The target is a SnoaL-like domain-containing protein from Actinomycetes.

Target sequence: MKSAGNRAAFETFVDLFYTQKRVADAFAYLVSDRYIQHNPTIADGPAAAIEMLAPKFDESPDASFEVQRILVDEDLAMVHVKASRPGAPDAAVADIYRFEDGRIVEHWDVLQQVPVHAAHDHPMF

Starting minibinder sequence: DRKTEINLAKLFIISYLEDPEIPFRRASKVINYKYGKGDPEAKKAKKEYKEKLKKIKVEDLKKLLEVLEKL

Predicted structure:
């Protein structure tokens, strides 16, 4: 049940959160009240994350989060995302989540903005 | 996505069969975010949802879960 069950649940979470931008539904679906946050701009707990993120999605209704890759290994899951909004450079986001007892209990992320000039023609994604 | 909605339905049924308060608390968090905690619309939506939960027939949920698990 570990890796396979976590992957199936994570794919549903990813669709709700990134593809559909349904932050509260995604969190209610899979995120534990014991949500430990490592993004220094967001407090612990699902409520703080929802309060920080959902208004940003509302402010940018044309923003999109295109899932590039999903990796799941036992209790760790990662989604690689191309974040886009009109008038701004795209960004690569890696969101990392830890599962405990089938629920997300911890989160880390990294973000890199797509540069105007690149050393090669390979996409960042 | 159809797979996402099937999984949400399964979660609801499993949670309800364990304790109807579980899906109520989950929905209440979403409602509070949507309208604002303490907002009259949030209170109304929670009451309406609780009434809907009371009307559910457990045997219907068990049959539906069997169908959904085959999808």

All structures and binding effects described here are computed predictions, not measurements.

## Mutant 1: D1S

D1S is expected to improve binding over the starting design. The binder's Asp1, in the N-terminal loop, rests against target Asp15, placing two negative charges together. Serine instead hydrogen-bonds to Asp15 through both side chain and backbone. Trading repulsion for hydrogen bonds probably accounts for the gain, and this mutant becomes the reference, the design on which the next swap is made.

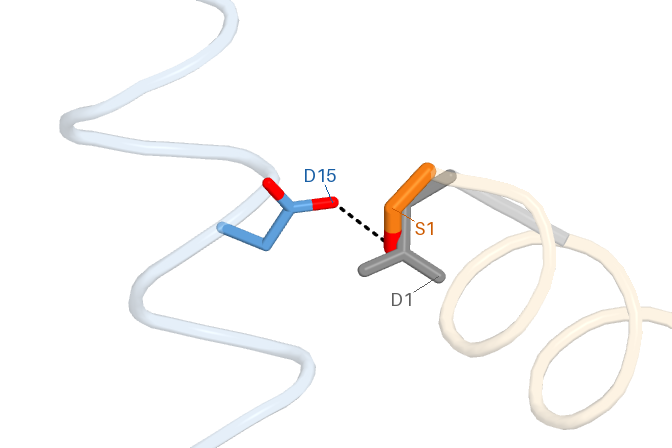
D1S beside target Asp15, with the old side chain in gray, the new one in orange and the target in blue. Throughout, dashed lines are the polar contacts of just the one model drawn; the text goes by what most predictions agree on, which may be fewer bonds.

## Mutant 2: S15D

S15D, compared with the reference, is predicted to enhance affinity. Neither serine nor aspartate holds a steady target contact from this site in binder helix 1. Elsewhere, binder Arg26 begins to pack against target Tyr29, but the contacts offer no direct explanation for the gain. The swap is carried forward with D1S.

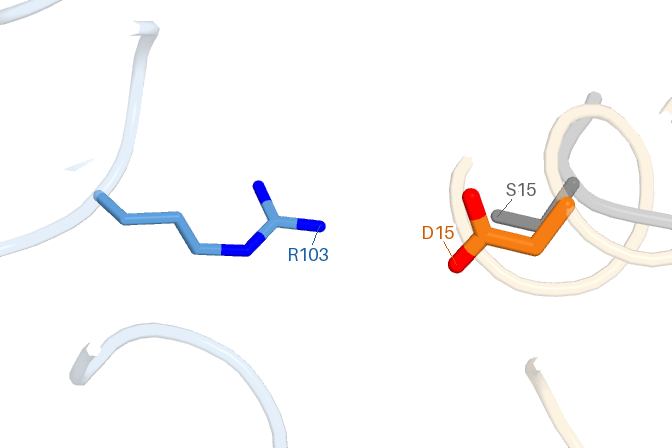
S15D, shown with target Arg103.

## Mutant 3: Y33F

Consider Y33F: predicted affinity is essentially neither raised nor lowered. Tyr33, in binder helix 2, lies against target Ala24, Ile50 and Ala54, and phenylalanine covers the same nonpolar patch. The hydroxyl appears to add little, and the reference keeps its tyrosine.

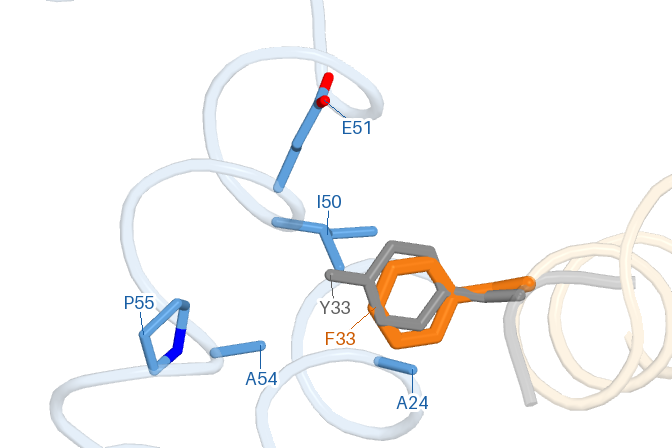
Y33F with target Ala24, Ile50, Glu51, Ala54 and Pro55.

## Mutant 4: K3R

With K3R, modelled binding comes out about equal to the reference. Lys3 in binder helix 1 forms a salt bridge with target Glu11, whereas arginine, despite the same charge, finds no lasting partner. This suggests that the bridge contributes little. Lys3 stays.

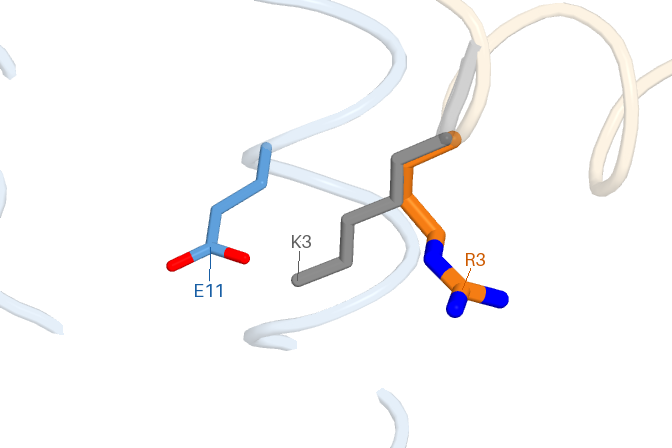
K3R, shown with target Glu11.

## Mutant 5: L8F

L8F is expected to weaken binding sharply. Leu8 in binder helix 1 nestles against target Leu16 and Tyr29. With phenylalanine, the binder cannot be placed reliably on the target, so there are no new contacts to interpret. A rigid ring may simply not fit where leucine does. The swap is dropped.

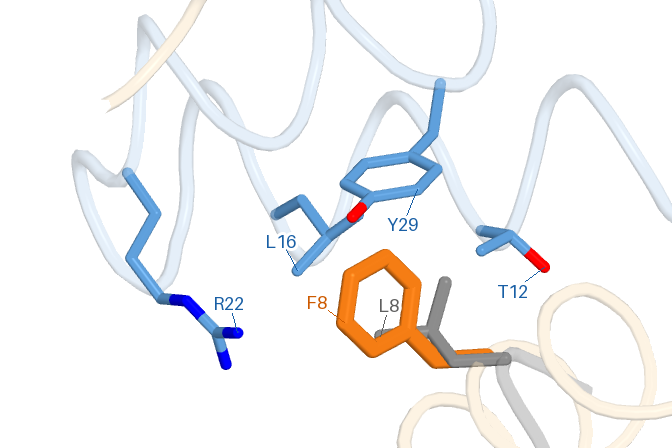
L8F with target Thr12, Leu16, Arg22 and Tyr29.

## Mutant 6: V30M

V30M is predicted to reduce affinity relative to the reference. Val30 in binder helix 2 touches target Ala24, while the longer methionine reaches Ala28 and Tyr29 instead. Binder Asn7 gains packing against target Thr12, and binder Asp15 a salt bridge with target Arg103, yet these do not compensate. A compact side chain may sit better beside Ala24, and valine is retained.

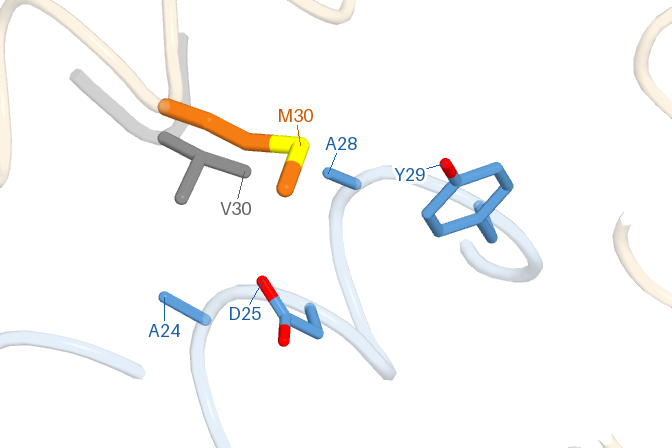
V30M with target Ala24, Asp25, Ala28 and Tyr29.

## Mutant 7: Y33R

Take Y33R: computed affinity falls far below that of the reference. Of the tyrosine's contacts with target Ala24, Ile50 and Ala54, arginine keeps only Ile50. Binder Val30 also leaves target Ala24, and binder Glu5 loses its salt bridge to target Arg22.

Binder Asn7, Asp15 and Arg26 gain contacts with target Thr12, Arg103 and the Ala28 backbone, respectively, but poorer coverage of the nonpolar patch probably outweighs them. The reference stands.

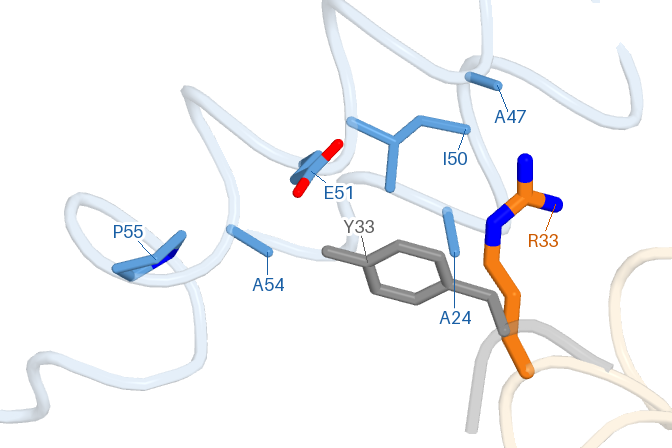
Y33R with target Ala24, Ala47, Ile50, Glu51, Ala54 and Pro55.

## Mutant 8: L8H

With L8H, predicted binding comes out much weaker than for the reference. Leucine's fit against target Leu16 and Tyr29 gives way to a complex too uncertain to interpret. Histidine is both ring-shaped and more polar, and either property could suit this hydrophobic site poorly. Leu8 remains.

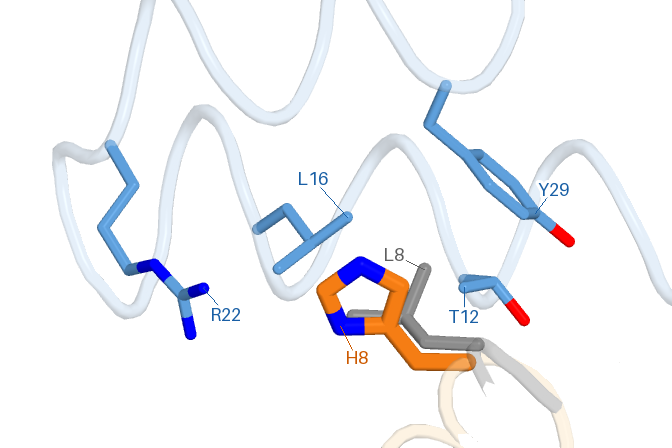
L8H with target Thr12, Leu16, Arg22 and Tyr29.

## Mutant 9: L8I

L8I is expected to weaken binding. Isoleucine keeps leucine's contact with target Leu16 but misses Tyr29, and binder Arg26 loses its hold on that tyrosine too. Because leucine and isoleucine are equal in size, shape is the likely cause: isoleucine branches closer to the backbone. The swap is not kept.

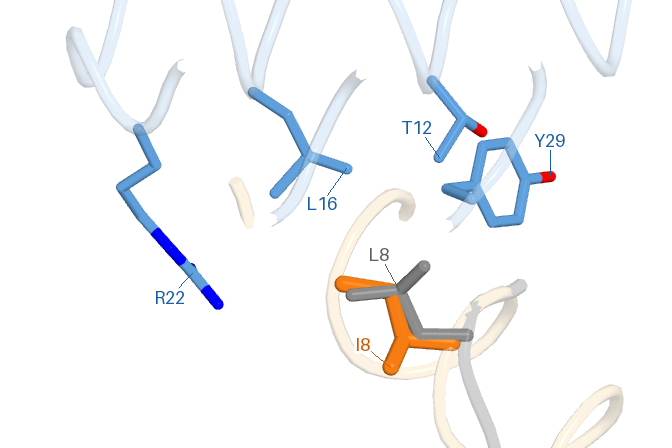
L8I with target Thr12, Leu16, Arg22 and Tyr29.

## Mutant 10: L8Y

L8Y, compared with the reference, is predicted to reduce affinity greatly. Like leucine, tyrosine touches target Leu16 and Tyr29. Around it, binder Thr4 gains contact with target Thr12 and binder Lys34 with target Ala24, while binder Arg26 parts from target Tyr29. These changes alone do not explain so large a drop, though they may reflect a shift to accommodate the ring. Leucine is retained.

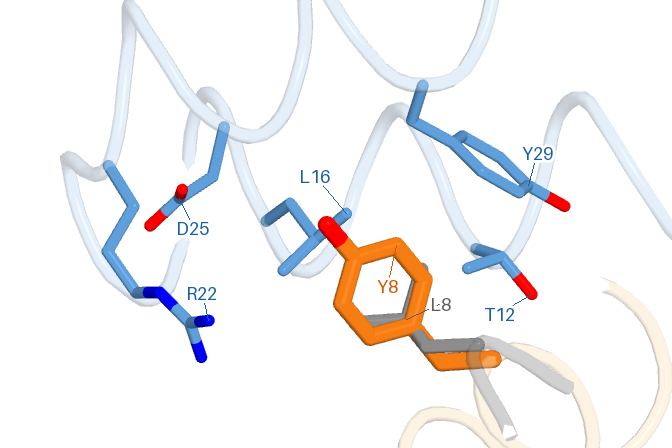
L8Y with target Thr12, Leu16, Arg22, Asp25 and Tyr29.

## Mutant 11: K29L

Consider K29L: predicted affinity rises far above that of the reference. Lys29 in binder helix 2 forms a salt bridge with target Asp33. Leucine gives this up and settles against target Ala28, Pro46 and Ala47. In helix 1, Asn7 gains packing with target Thr12 and Leu11 with target Leu30 and Arg103, while Thr4 loses its packing against target Asp15.

Burying a nonpolar patch is plausibly worth more than an ion pair that competes with water. The reference now carries D1S/S15D/K29L.

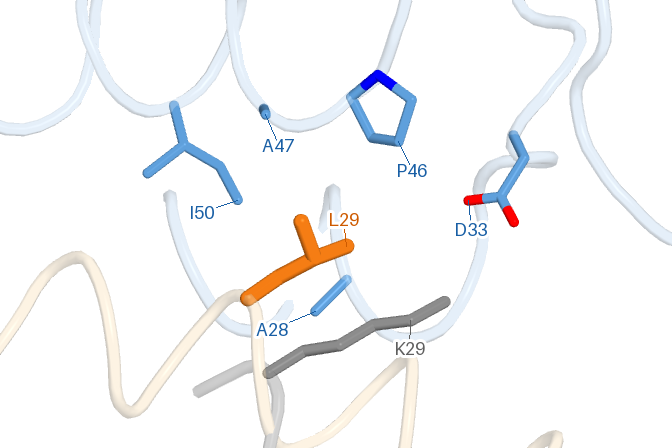
K29L with target Ala28, Asp33, Pro46, Ala47 and Ile50.

## Mutant 12: T4F

With T4F, computed binding comes out far weaker than for the new reference. Thr4 in binder helix 1 hydrogen-bonds to target Asp15 and touches Leu16. Phenylalanine leans on target Thr12 and Asp15 but has no hydroxyl to offer.

Although binder Tyr33 gains contact with target Ala24, binder Ser1 loses its hydrogen bonds to target Asp15, and binder Glu5 its bridge to target Arg22. The bulky ring seems to disrupt the polar network at the start of the helix, and the swap is dropped.

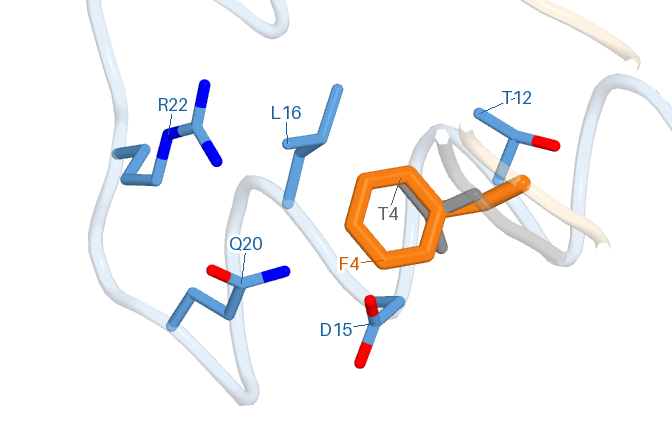
T4F with target Thr12, Asp15, Leu16, Gln20 and Arg22.

## Mutant 13: L29D

L29D is expected to weaken binding. Leucine's packing against target Ala28, Pro46 and Ala47 disappears, and the new carboxylate sits near target Asp33. Lost hydrophobic contact and charge repulsion probably both contribute, though this mutant cannot separate them. Leu29 stays in the binder.

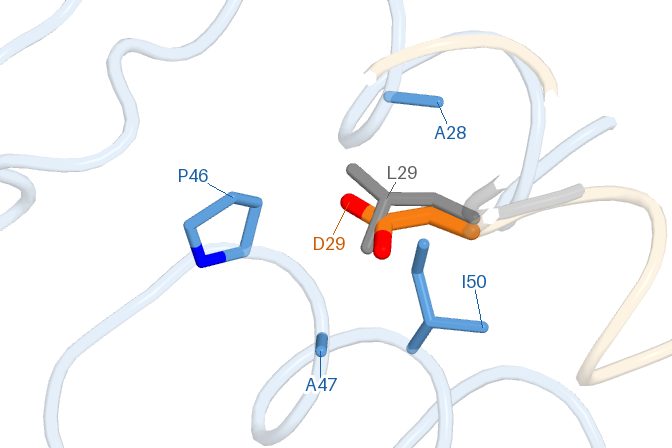
L29D with target Ala28, Pro46, Ala47 and Ile50.

## Mutant 14: D15S

D15S, a return to the starting residue, is predicted to reduce affinity steeply. In the current reference, binder Asp15 forms a salt bridge with target Arg103, while serine makes no persistent contact. Binder Leu11 also loses Arg103, binder Leu8 loses target Thr12, and binder Arg26 no longer hydrogen-bonds to the backbone of target Ala28.

The aspartate had no steady partner when introduced, but in this background it appears to support the surrounding interface. It is retained.

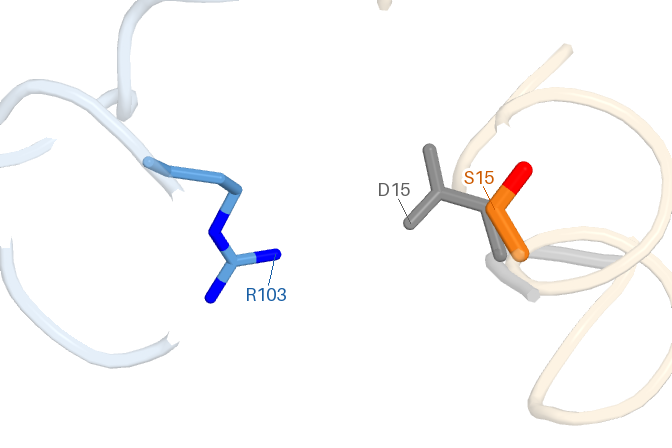
D15S, shown with target Arg103.

## Mutant 15: L8R

Take L8R: modelled affinity is lowered relative to the reference. Arginine keeps leucine's contacts with target Leu16 and Tyr29 but not Thr12, and its charged tip pairs with target Asp25 while approaching the like-charged Arg22.

Binder Ser1 loses its hydrogen bonds to target Asp15, and binder Leu11 shifts from target Leu30 to Tyr29. Binder Thr4 and Leu29 pick up target Thr12 and Ile50, respectively. The repulsion and lost contacts seem to outweigh the gains, and the reference is unchanged.

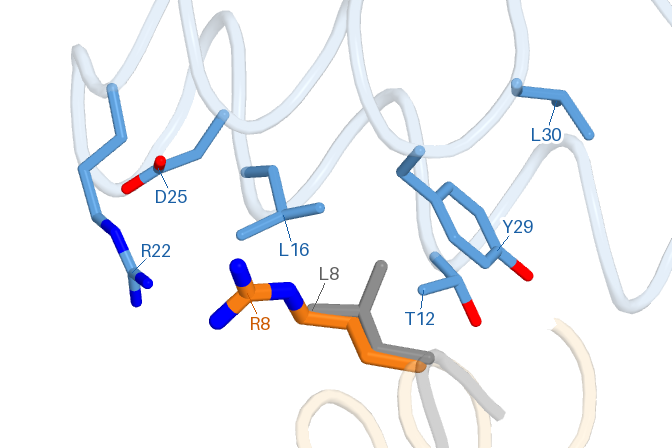
L8R with target Thr12, Leu16, Arg22, Asp25, Tyr29 and Leu30.

## Mutant 16: E5Q

With E5Q, predicted binding comes out about level with the reference. Glu5 in binder helix 1 pairs with target Arg22, whereas neutral glutamine has no stable partner. Binder Val30 also slips off target Ala24. Neither contact appears essential in this background, but the swap brings no advantage and is not adopted.

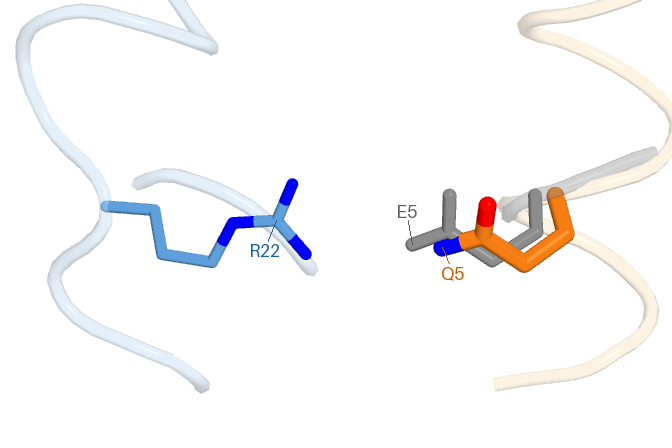
E5Q, shown with target Arg22.

## Mutant 17: L11V

L11V is expected to weaken binding severely. Leu11 in binder helix 1 reaches target Leu30 and Arg103. Valine touches only target Tyr29, and binder Leu8 loses contact with target Thr12. Valine is probably too short to fill the site, and its lower helix propensity may add to the cost. Leu11 is kept.

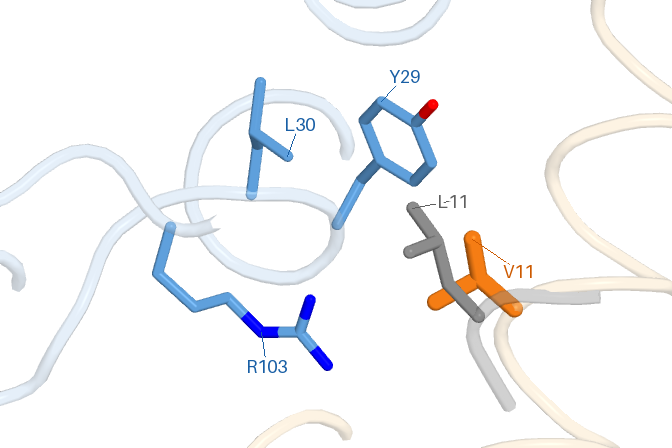
L11V with target Tyr29, Leu30 and Arg103.

## Mutant 18: E5D

E5D, compared with the reference, is predicted to roughly preserve affinity. The shorter aspartate keeps the charge but loses the bridge to target Arg22 without finding another partner, and binder Val30 again leaves target Ala24. As with E5Q, the bridge looks dispensable. The reference keeps Glu5.

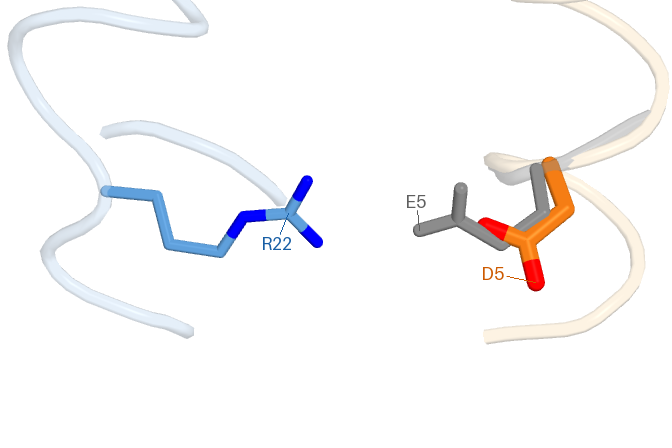
E5D, shown with target Arg22.

## Mutant 19: Y33E

Consider Y33E: computed affinity stays about where it is. In this reference, binder Tyr33 lies against target Ile50, Ala54 and Pro55 and hydrogen-bonds to Asp58. Glutamate contacts target Ala24, Ile50 and Ala54, and brings its negative charge near Asp58.

The contacts do not show why that repulsion is tolerated, but an aromatic ring seems unnecessary. Glutamate and phenylalanine both cover target Ala24 and Ala54, which arginine does not, and this may be what separates them. The swap is not carried forward.

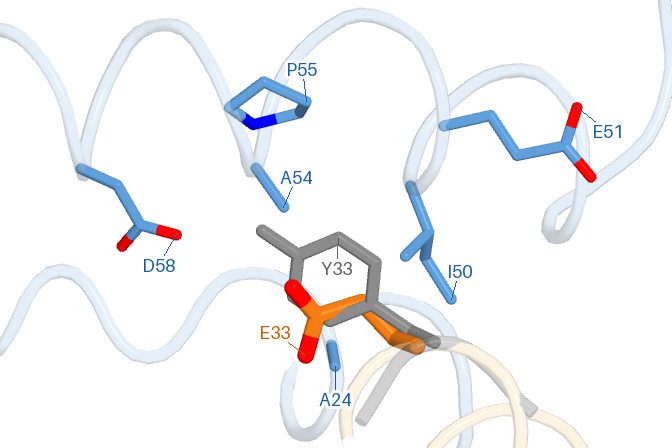
Y33E with target Ala24, Ile50, Glu51, Ala54, Pro55 and Asp58.

## Final design

The best design overall is D1S/S15D/K29L. It is predicted to bind far better than the starting design, and its interface is modelled with confidence.

Final sequence: SRKTEINLAKLFIIDYLEDPEIPFRRASLVINYKYGKGDPEAKKAKKEYKEKLKKIKVEDLKKLLEVLEKL

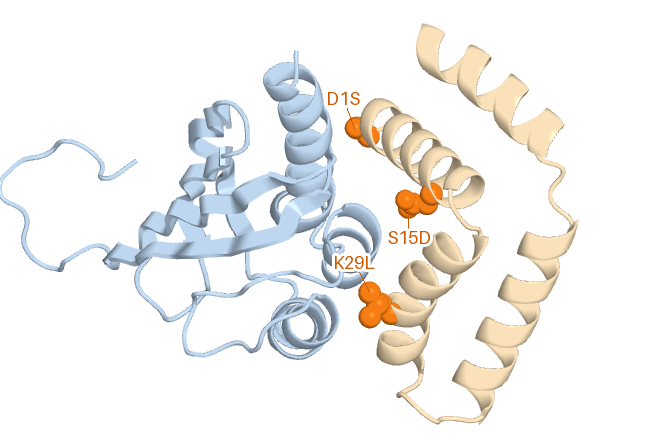
The final complex, with the target in pale blue, the binder in pale orange and the D1S/S15D/K29L side chains as orange spheres.

## What this target wants

The predictions favor a closely fitted hydrophobic core built on binder Leu8, Leu11 and Leu29. Leu8 meets target Thr12, Leu16 and Tyr29, Leu11 reaches target Leu30 and Arg103, and Leu29 covers target Ala28, Pro46 and Ala47. Alongside them, compact valine is preferred to methionine at binder position 30.

Around that core, they favor small hydroxyl side chains at binder positions 1 and 4 to hydrogen-bond with target Asp15, and an aspartate at binder position 15 to pair with target Arg103. The salt bridges from binder Lys3 and Glu5 appear to matter little. Binder position 33 accepts tyrosine, phenylalanine or glutamate, all of which contact target Ile50 and Ala54.

On the binder, the predictions argue most strongly against rings at position 8, phenylalanine at 4, valine at 11, serine at 15 and arginine at 33. They also disfavor isoleucine or arginine at 8, aspartate at 1, and lysine or aspartate at 29. At both 8 and 29, a well-fitted leucine is expected to bind better than a charged residue, even one that forms a salt bridge.